# Editing a nanobody against a Vibrio rumoiensis protein

The target is a GST N-terminal domain-containing protein from Vibrio rumoiensis.

Target sequence: MQQCLYRAHWFKEHQNLNNSHSKEIPMANAKTEGLALYHFETCPYCQKVRRTMSELGLDIELRETRQNPAFREEQLAGGGKGQVPCLRIEKNGTVTWMYESDAIIDYLKAL

Starting nanobody, numbered sequentially rather than by an antibody scheme: DVQLVESGGGLVQPGGSLRLSCAASESLSSNDVMAWYRQGPGEQRELVAVILGESNTVYADSVKGRFTISRDNAKNMVYLLMSNLRPEDTAVYYCNRLGKGPWGQGTQVTVSS

Predicted structure:
């Protein structure tokens, strides 16, 4: 399985965790503007994507879904699945939720 | 389960143009991410163009400004318009839903003087 499944048992404790992360990505980073990776640190497929980001010199916002349940709720609401890694792509007012680590890696290499 | 059939390849001289077509066996969702890949002789398959939704596009640096990806959901078609072709564009071109199988047979593009 190319994704780490997040056990959802503690989702119920997430209501106070507000998304205070907006607009913290530098505006000068044009290749990665509008990108955010939903992940958790120990997921092997997430590690593979993050390694690719490092190798390509891409500075992409990381949204850790185990430590911040609000990110997991965003992902479920927008993308329909809780699986990680998931790349959120906001471009020209449209949001795409890209699952599957190999697809994400291919996309990043094309940037 | 969706099968994709590529066509429109051929032999063309440097500086020439071709339009590749990708016919889907079933309706494509407007939310599917559609892509063109290519694989040159002895090379790994590489992503060259992506269309997100209806009109958001991303191109590999090597083809930017020369290739245009588009889609026609009413006809279940994805296209790649290639212009100002170079010998290094020689490859088998594949259409794919990004992150999903299966791969089609592809269509050969050969750019040679």
């Amino acid at each position: 399985m190319q994704q780490c499944l997040y056990r959802a048992h503690w989702f119920k404790e997430h209501q106070n965790l507000n998304n205070s992360h907006s607009k913290e990505i530098p505006m000068a980073n044009a290749k990665t503007e509008g990108l955010a990776l939903y992940h958790f640190e120990t997921c092997p497929y997430c590690q593979k994507v993050r390694r690719t980001m490092s190798e390509l010199g891409l500075d992409i916002e990381l949204r850790e879904t185990r430590q911040n349940p609000a990110f997991r709720e965003e992902q479920l609401a927008g993308g329909g699945k809780g699986q990680v890694p998931c790349l959120r792509i906001e471009k020209n007012g449209t949001v795409t939720w890209m699952y599957e680590s190999d697809a994400i890696i291919d996309y990043l290499k094309a940037l | 389960d969706v099968q994709l059939v590529e066509s429109g390849g051929g032999l063309v001289q440097p500086g020439g143009s071709l339009r590749l077509s990708c016919a889907a066996s079933e309706s494509l969702s407007s939310n599917d991410v559609m892509a063109w890949y290519r694989q040159g002789p002895g090379e790994q398959r590489e992503l060259v163009a992506v269309i997100l939704g209806e009109s958001n596009t991303v191109y590999a640096d090597s083809v930017k400004g020369r290739f245009t990806i588009s889609r026609d959901n009413a006809k279940n078609m994805v296209y790649l318009l290639m212009s100002n072709l170079r010998p290094e564009d020689t490859a088998v071109y594949y259409c794919n839903r990004l992150g999903k199988g299966p791969w089609g047979q592809g269509t050969q593009v050969t750019v040679s003087s």

Every structure and binding effect here is a computed prediction; none comes from measurement.

## The contact patches of CDR2 and CDR3

Where does p.Leu52Gly stand relative to the starting design, our first template, in binding the target?

Prediction: Behind it. In CDR2, the binder's Leu52 rests against target Ile89 and Tyr107, bridging a strand and a helix. Glycine has no side chain to cover these hydrophobic groups, which may be why the variant finds no reliable pose.

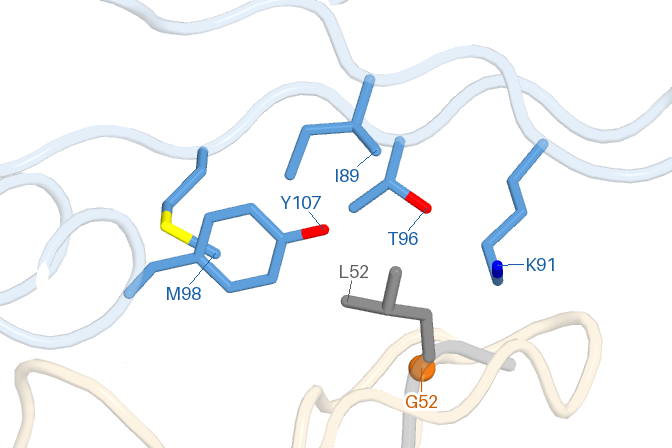
p.Leu52Gly overlaid on the template's pose near target Ile89 and Tyr107, with the old side chain gray, the new residue orange and target residues blue. Dashes in these pictures mark polar contacts in a single prediction; the text counts only contacts that most of the models share.

Does p.Val50Ser make this nanobody a better binder?

Prediction: No, a much worse one. The binder's Val50, also in CDR2, leans on target Tyr107, and with serine the model cannot place the nanobody confidently. A small polar group is probably a poor partner for that aromatic ring.

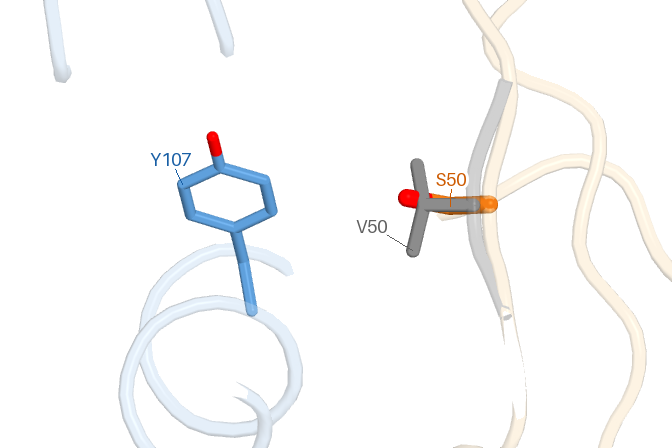
p.Val50Ser overlaid on the template's pose beside target Tyr107.

Is p.Leu98Trp worse at binding than the template?

Prediction: Yes, far worse. The binder's Leu98, in CDR3, nestles against the target's Met98 and Ala103. Tryptophan yields no dependable pose, suggesting that its rigid double ring is too bulky here.

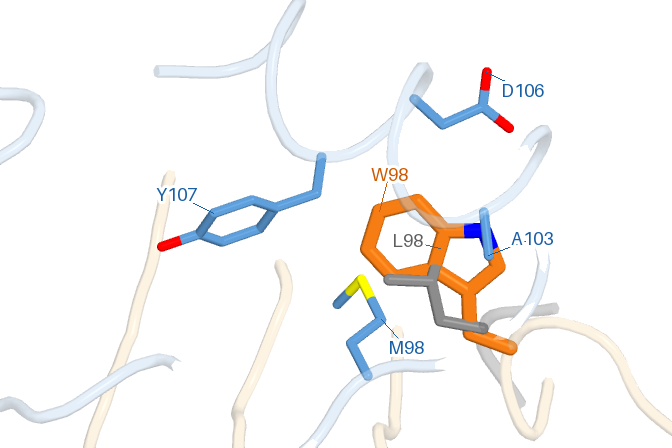
p.Leu98Trp among target Met98, Ala103, Asp106 and Tyr107.

Would p.Val58Gly/p.Tyr59Leu count as affinity maturation?

Prediction: No, it erodes affinity. In CDR2, Val58 packs against target Tyr107, whereas Gly58 only grazes target Ala110. Tyr59 merely brushes that alanine, while Leu59 makes a backbone hydrogen bond with it. Binder Leu52 gains contact with target Thr96, but binder Asn56 loses its bond to the target's Lys91 backbone. This variant alone cannot separate the two edits.

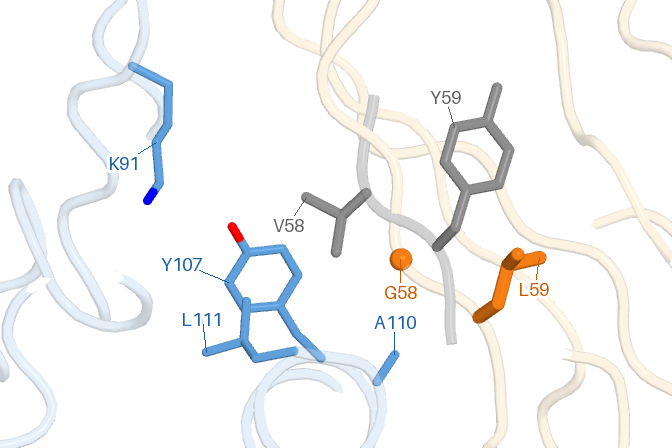
p.Val58Gly/p.Tyr59Leu with target Lys91, Tyr107, Ala110 and Leu111.

If we swap in p.Asn56Asp, does the binder hold on any differently?

Prediction: Yes, its hold weakens. Asn56 in CDR2 lies against target Lys91 and hydrogen-bonds to both that residue's backbone and target Asn92. Aspartate keeps the packing and the Asn92 bond but loses the backbone bond, plausibly because it lacks asparagine's hydrogen-donating amide. The binder's Leu47 also slips off target Ala110.

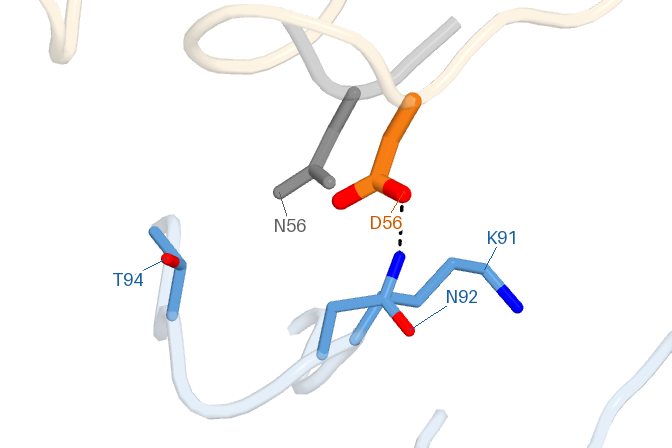
p.Asn56Asp beside target Lys91, Asn92 and Thr94.

Will p.Gly99Met let the binder engage the target more strongly?

Prediction: No, far less strongly. Gly99 in CDR3 only skims target Glu100 and Ala103, and methionine leaves the binding pose uncertain. There may be no room for a side chain, or the loop may need glycine's flexibility.

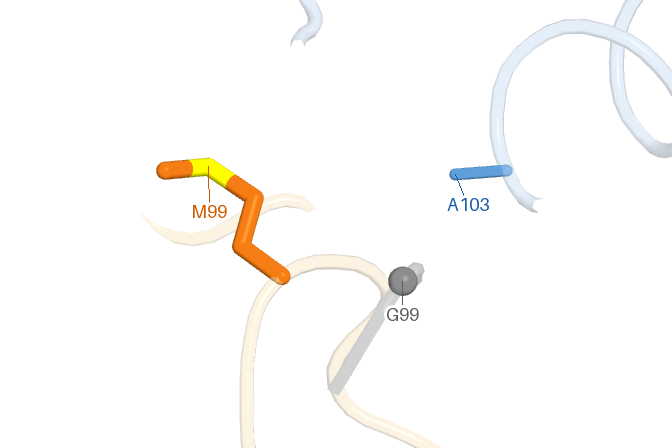
p.Gly99Met overlaid on the template's pose near target Ala103.

## Along the target's helix and neighboring strands

Where does p.Tyr59Leu alone stand against the template?

Prediction: Ahead of it. Tyrosine and leucine both make only glancing contact with target Ala110, so the contacts do not explain the gain. The result does suggest that Gly58 was the liability in the earlier pair. Leu59 joins the template.

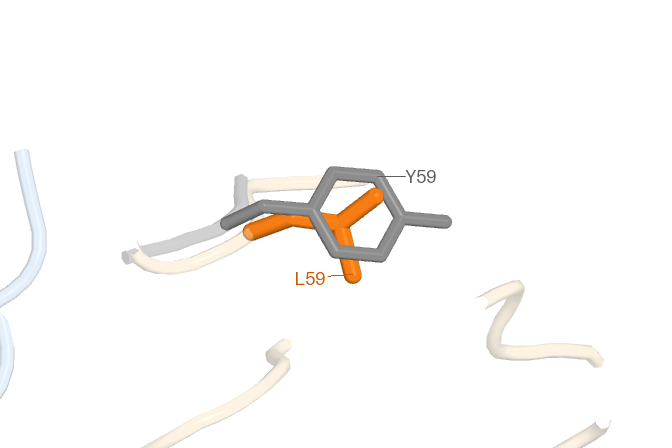
p.Tyr59Leu, with no target residue close enough to be drawn.

Does p.Leu98Met make a better binder?

Prediction: Yes, it does. Methionine keeps leucine's contacts with the target's Met98 and Ala103 and also reaches target Tyr107. Its flexible, unbranched chain may settle into a space that tryptophan cannot fit. The edit carries forward alongside Leu59.

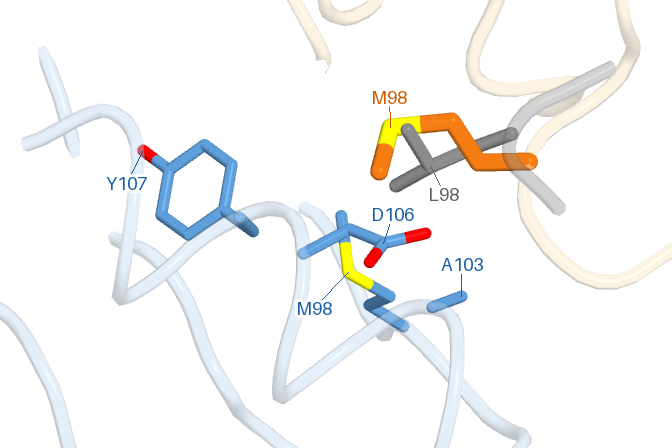
p.Leu98Met among target Met98, Ala103, Asp106 and Tyr107.

Is p.Val33Leu/p.Val58Phe worse at binding than the template?

Prediction: No, it is better. In CDR1, Leu33 keeps valine's contact with target Met98 and adds target Thr96. Phe58 extends from target Tyr107 to Ala110 and Leu111. Binder Val50 loses Tyr107 as binder Leu47 picks it up, and the binder's Leu52 and Asn56 gain hydrogen bonds to target Thr96 and Thr94, respectively. Broader hydrophobic coverage probably helps, though neither edit can be credited separately. Both enter the template.

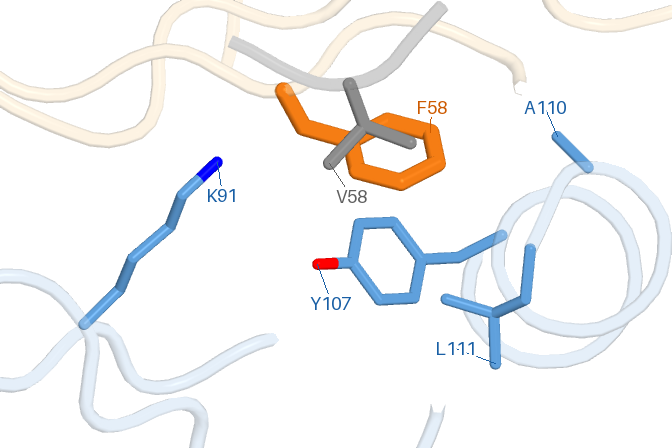
The p.Val58Phe edit with target Lys91, Tyr107, Ala110 and Leu111.

Would p.Leu33Lys be an affinity-maturing change?

Prediction: No, affinity falls sharply. Leu33 covers target Thr96 and Met98, whereas lysine gives no convincing pose. Burying a charge on this largely nonpolar patch is likely costly.

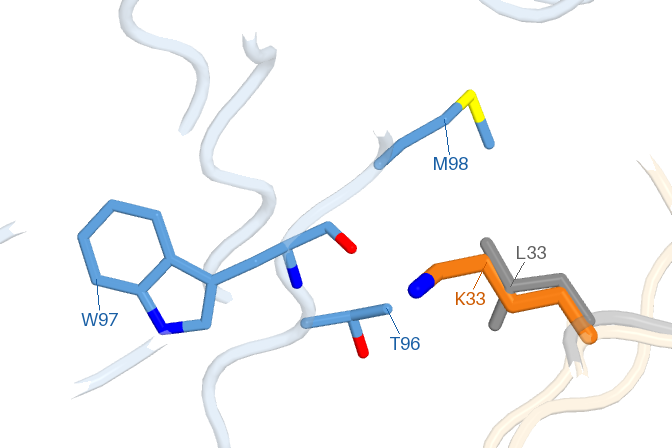
p.Leu33Lys overlaid on the template's pose near target Thr96, Trp97 and Met98.

With p.Asn56Asp/p.Phe58Trp swapped in, does the binder's grip change?

Prediction: Yes, it loosens greatly. In the template, Asn56 bonds to target Lys91, Asn92 and Thr94, while Phe58 covers target Tyr107, Ala110 and Leu111. The variant has no trustworthy pose. Aspartate was already unfavorable alone and tryptophan may add crowding, but their shares are unknown.

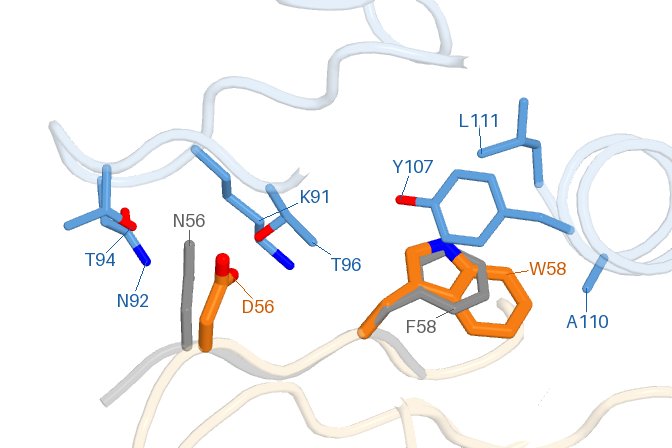
p.Asn56Asp/p.Phe58Trp overlaid on the template's pose, with target Lys91, Asn92, Tyr107 and Leu111 among the residues drawn.

## CDR2 at the strands, CDR3 beside the helix

Will p.Leu52Ile strengthen engagement with the target?

Prediction: No, it weakens it greatly. Leu52 now packs against target Ile89 and Thr96 and makes a backbone hydrogen bond to the latter. Isoleucine only brushes these and nearby residues, and the backbone bond between binder Asp61 and target Ala110 disappears. The two side chains are the same size, so shape seems to matter: isoleucine branches closer to the backbone.

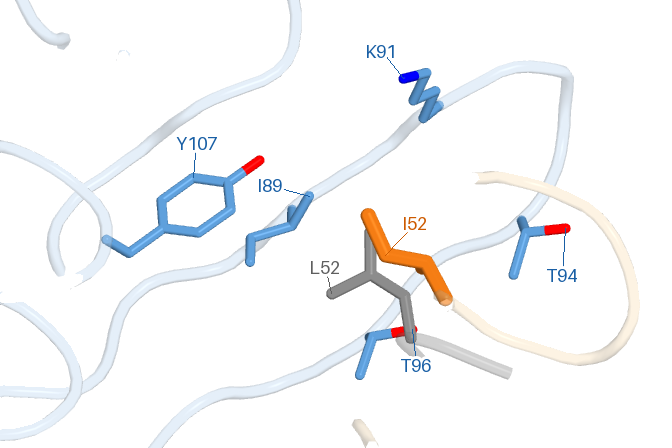
p.Leu52Ile among target Ile89, Lys91, Thr94, Thr96 and Tyr107.

How does p.Lys100Pro compare with the template in binding?

Prediction: It falls far behind. The binder's Lys100, in CDR3, has no lasting target contact. Proline gains one with the target's Glu100, yet binder Asp61 loses its bond to target Ala110. Lysine may contribute indirectly, through loop shape or long-range attraction to acidic residues.

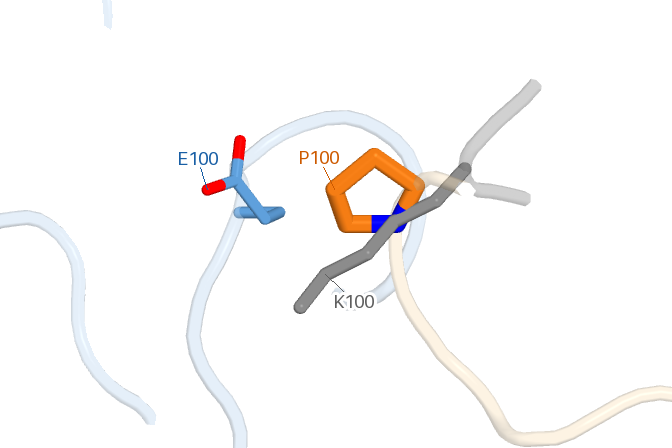
p.Lys100Pro beside target Glu100.

Does p.Met98Phe improve the binder?

Prediction: No, it makes it much worse. In this template, the binder's Met98 contacts the target's Met98 and Ala103. Phenylalanine keeps both and adds target Tyr107, but binder Leu52 loses its packing and hydrogen bond with target Thr96. As with tryptophan, a rigid ring seems to fit badly, and touching Tyr107 is evidently not enough.

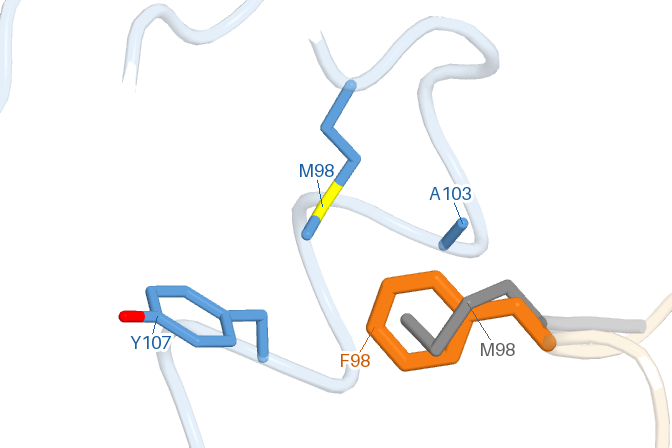
p.Met98Phe with target Met98, Ala103 and Tyr107.

Is p.Leu52Ile/p.Thr57Ile a worse binder than the template?

Prediction: Yes, by a wide margin. Ile52 retains packing against target Thr96 but loses leucine's hydrogen bond there and its contact with target Ile89. Its CDR2 companion Ile57 keeps threonine's backbone bond to target Lys91. Binder Leu47 leaves target Tyr107, and binder Asn56 lets go of target Thr94. Ile52 alone was already very unfavorable, so Ile57 offers no rescue, and its own effect is unclear.

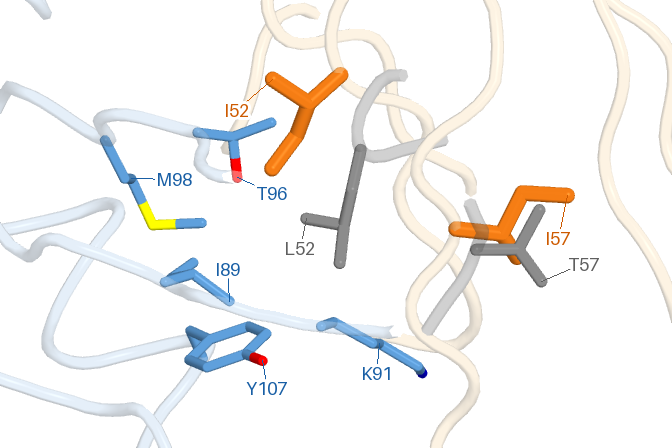
p.Leu52Ile/p.Thr57Ile with target Ile89, Lys91, Thr96, Met98 and Tyr107.

Would p.Lys100Thr mature affinity?

Prediction: No, it erodes it severely. Neither lysine nor threonine touches the target consistently, yet backbone bonds vanish between binder Leu52 and target Thr96 and between binder Asp61 and target Ala110. Local contacts do not explain this, although both replacements for lysine remove a positive charge.

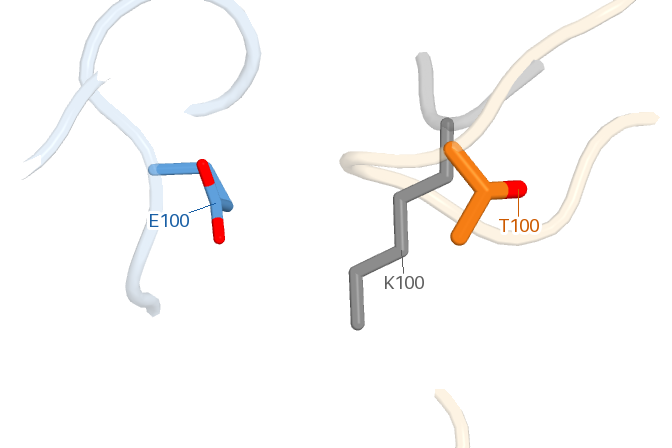
p.Lys100Thr near target Glu100.

If we swap in p.Asn56Leu, does the binder hold on differently?

Prediction: Yes, less well. Leucine packs against target Lys91 and Thr94 but gives up asparagine's hydrogen bonds to them and to target Asn92. Binder Thr57 and Asp61 also lose their backbone bonds to the target. Together with the aspartate result, this suggests the site prefers a neutral amide that can both donate and accept hydrogen bonds.

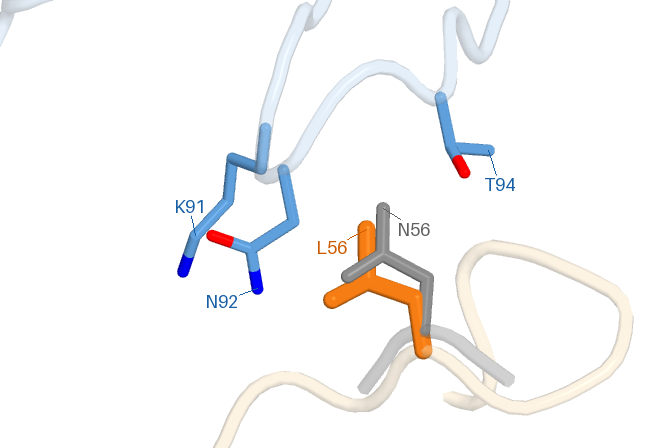
p.Asn56Leu beside target Lys91, Asn92 and Thr94.

Will p.Met98Leu let the binder engage more strongly?

Prediction: No, less strongly. Restoring leucine preserves the contacts with the target's Met98 and Ala103, so the contacts alone do not explain the drop. It does agree with the earlier preference for methionine, perhaps reflecting a subtler fit.

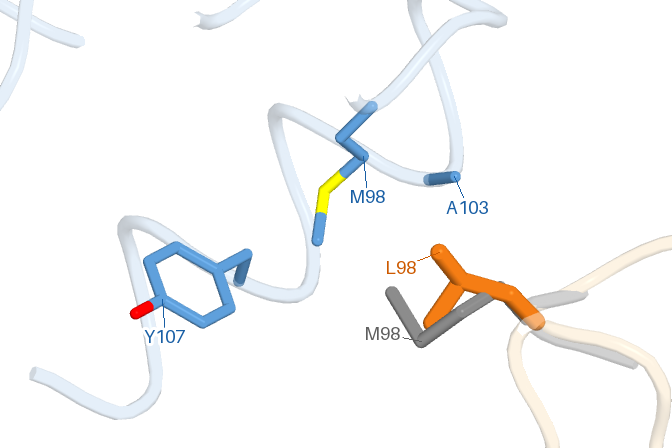
p.Met98Leu with target Met98, Ala103 and Tyr107.

Where does p.Leu52Gln stand relative to the template?

Prediction: Far behind. Glutamine hydrogen-bonds to target Thr96 but gives up leucine's packing there and against target Ile89. Binder Asn56 also bonds to Thr96, abandoning target Lys91 and Asn92. The new polar contacts apparently cannot replace leucine's hydrophobic fit.

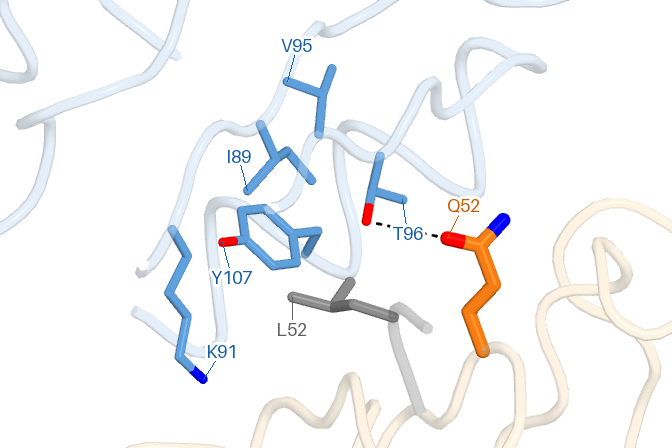
p.Leu52Gln among target Ile89, Lys91, Val95, Thr96 and Tyr107.

## What this target wants from a binder

The best design carries p.Val33Leu/p.Val58Phe/p.Tyr59Leu/p.Leu98Met. It is predicted to bind far better than the starting nanobody, with a confidently modelled interface.

Its sequence: DVQLVESGGGLVQPGGSLRLSCAASESLSSNDLMAWYRQGPGEQRELVAVILGESNTFLADSVKGRFTISRDNAKNMVYLLMSNLRPEDTAVYYCNRMGKGPWGQGTQVTVSS

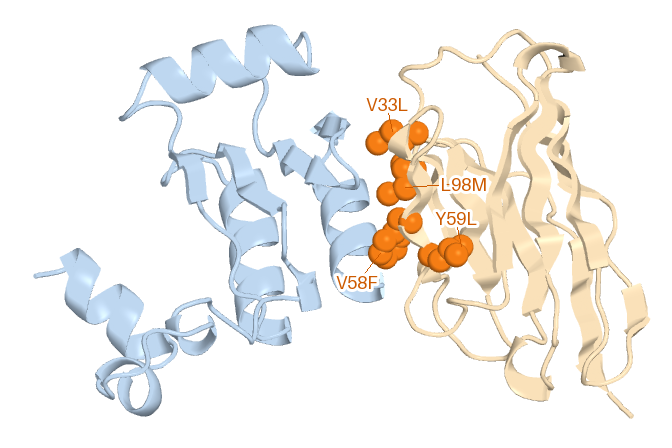
The whole final complex, with the target pale blue, the binder pale orange and the side chains that differ from the start as orange spheres.

The predictions favor well-fitted hydrophobic side chains across the target's strands and adjacent helix. On the binder, that means leucine at 52 against target Ile89 and Thr96, and flexible methionine at 98 against target Met98 and Ala103. Leu33 and Phe58 are favored as a pair, the first covering target Thr96 and Met98, the second target Tyr107, Ala110 and Leu111. Leu59 helps for reasons the contacts leave open.

Hydrogen bonds complete the modelled interface. Binder Asn56 supplies an amide for target Lys91, Asn92 and Thr94, while binder Thr57 and Asp61 make backbone bonds to target Lys91 and Ala110. The framework's Tyr37 bonds to target Asp106, and its Leu47 lies along the same helix, though neither was varied.

On the binder, the predictions argue against aromatic rings at 98, lysine at 33, serine at 50, aspartate or leucine at 56, and glycine, isoleucine or glutamine at 52. They also favor keeping Gly99 and Lys100, despite how little either touches the target. An added contact is worth little here if it disturbs the fit elsewhere.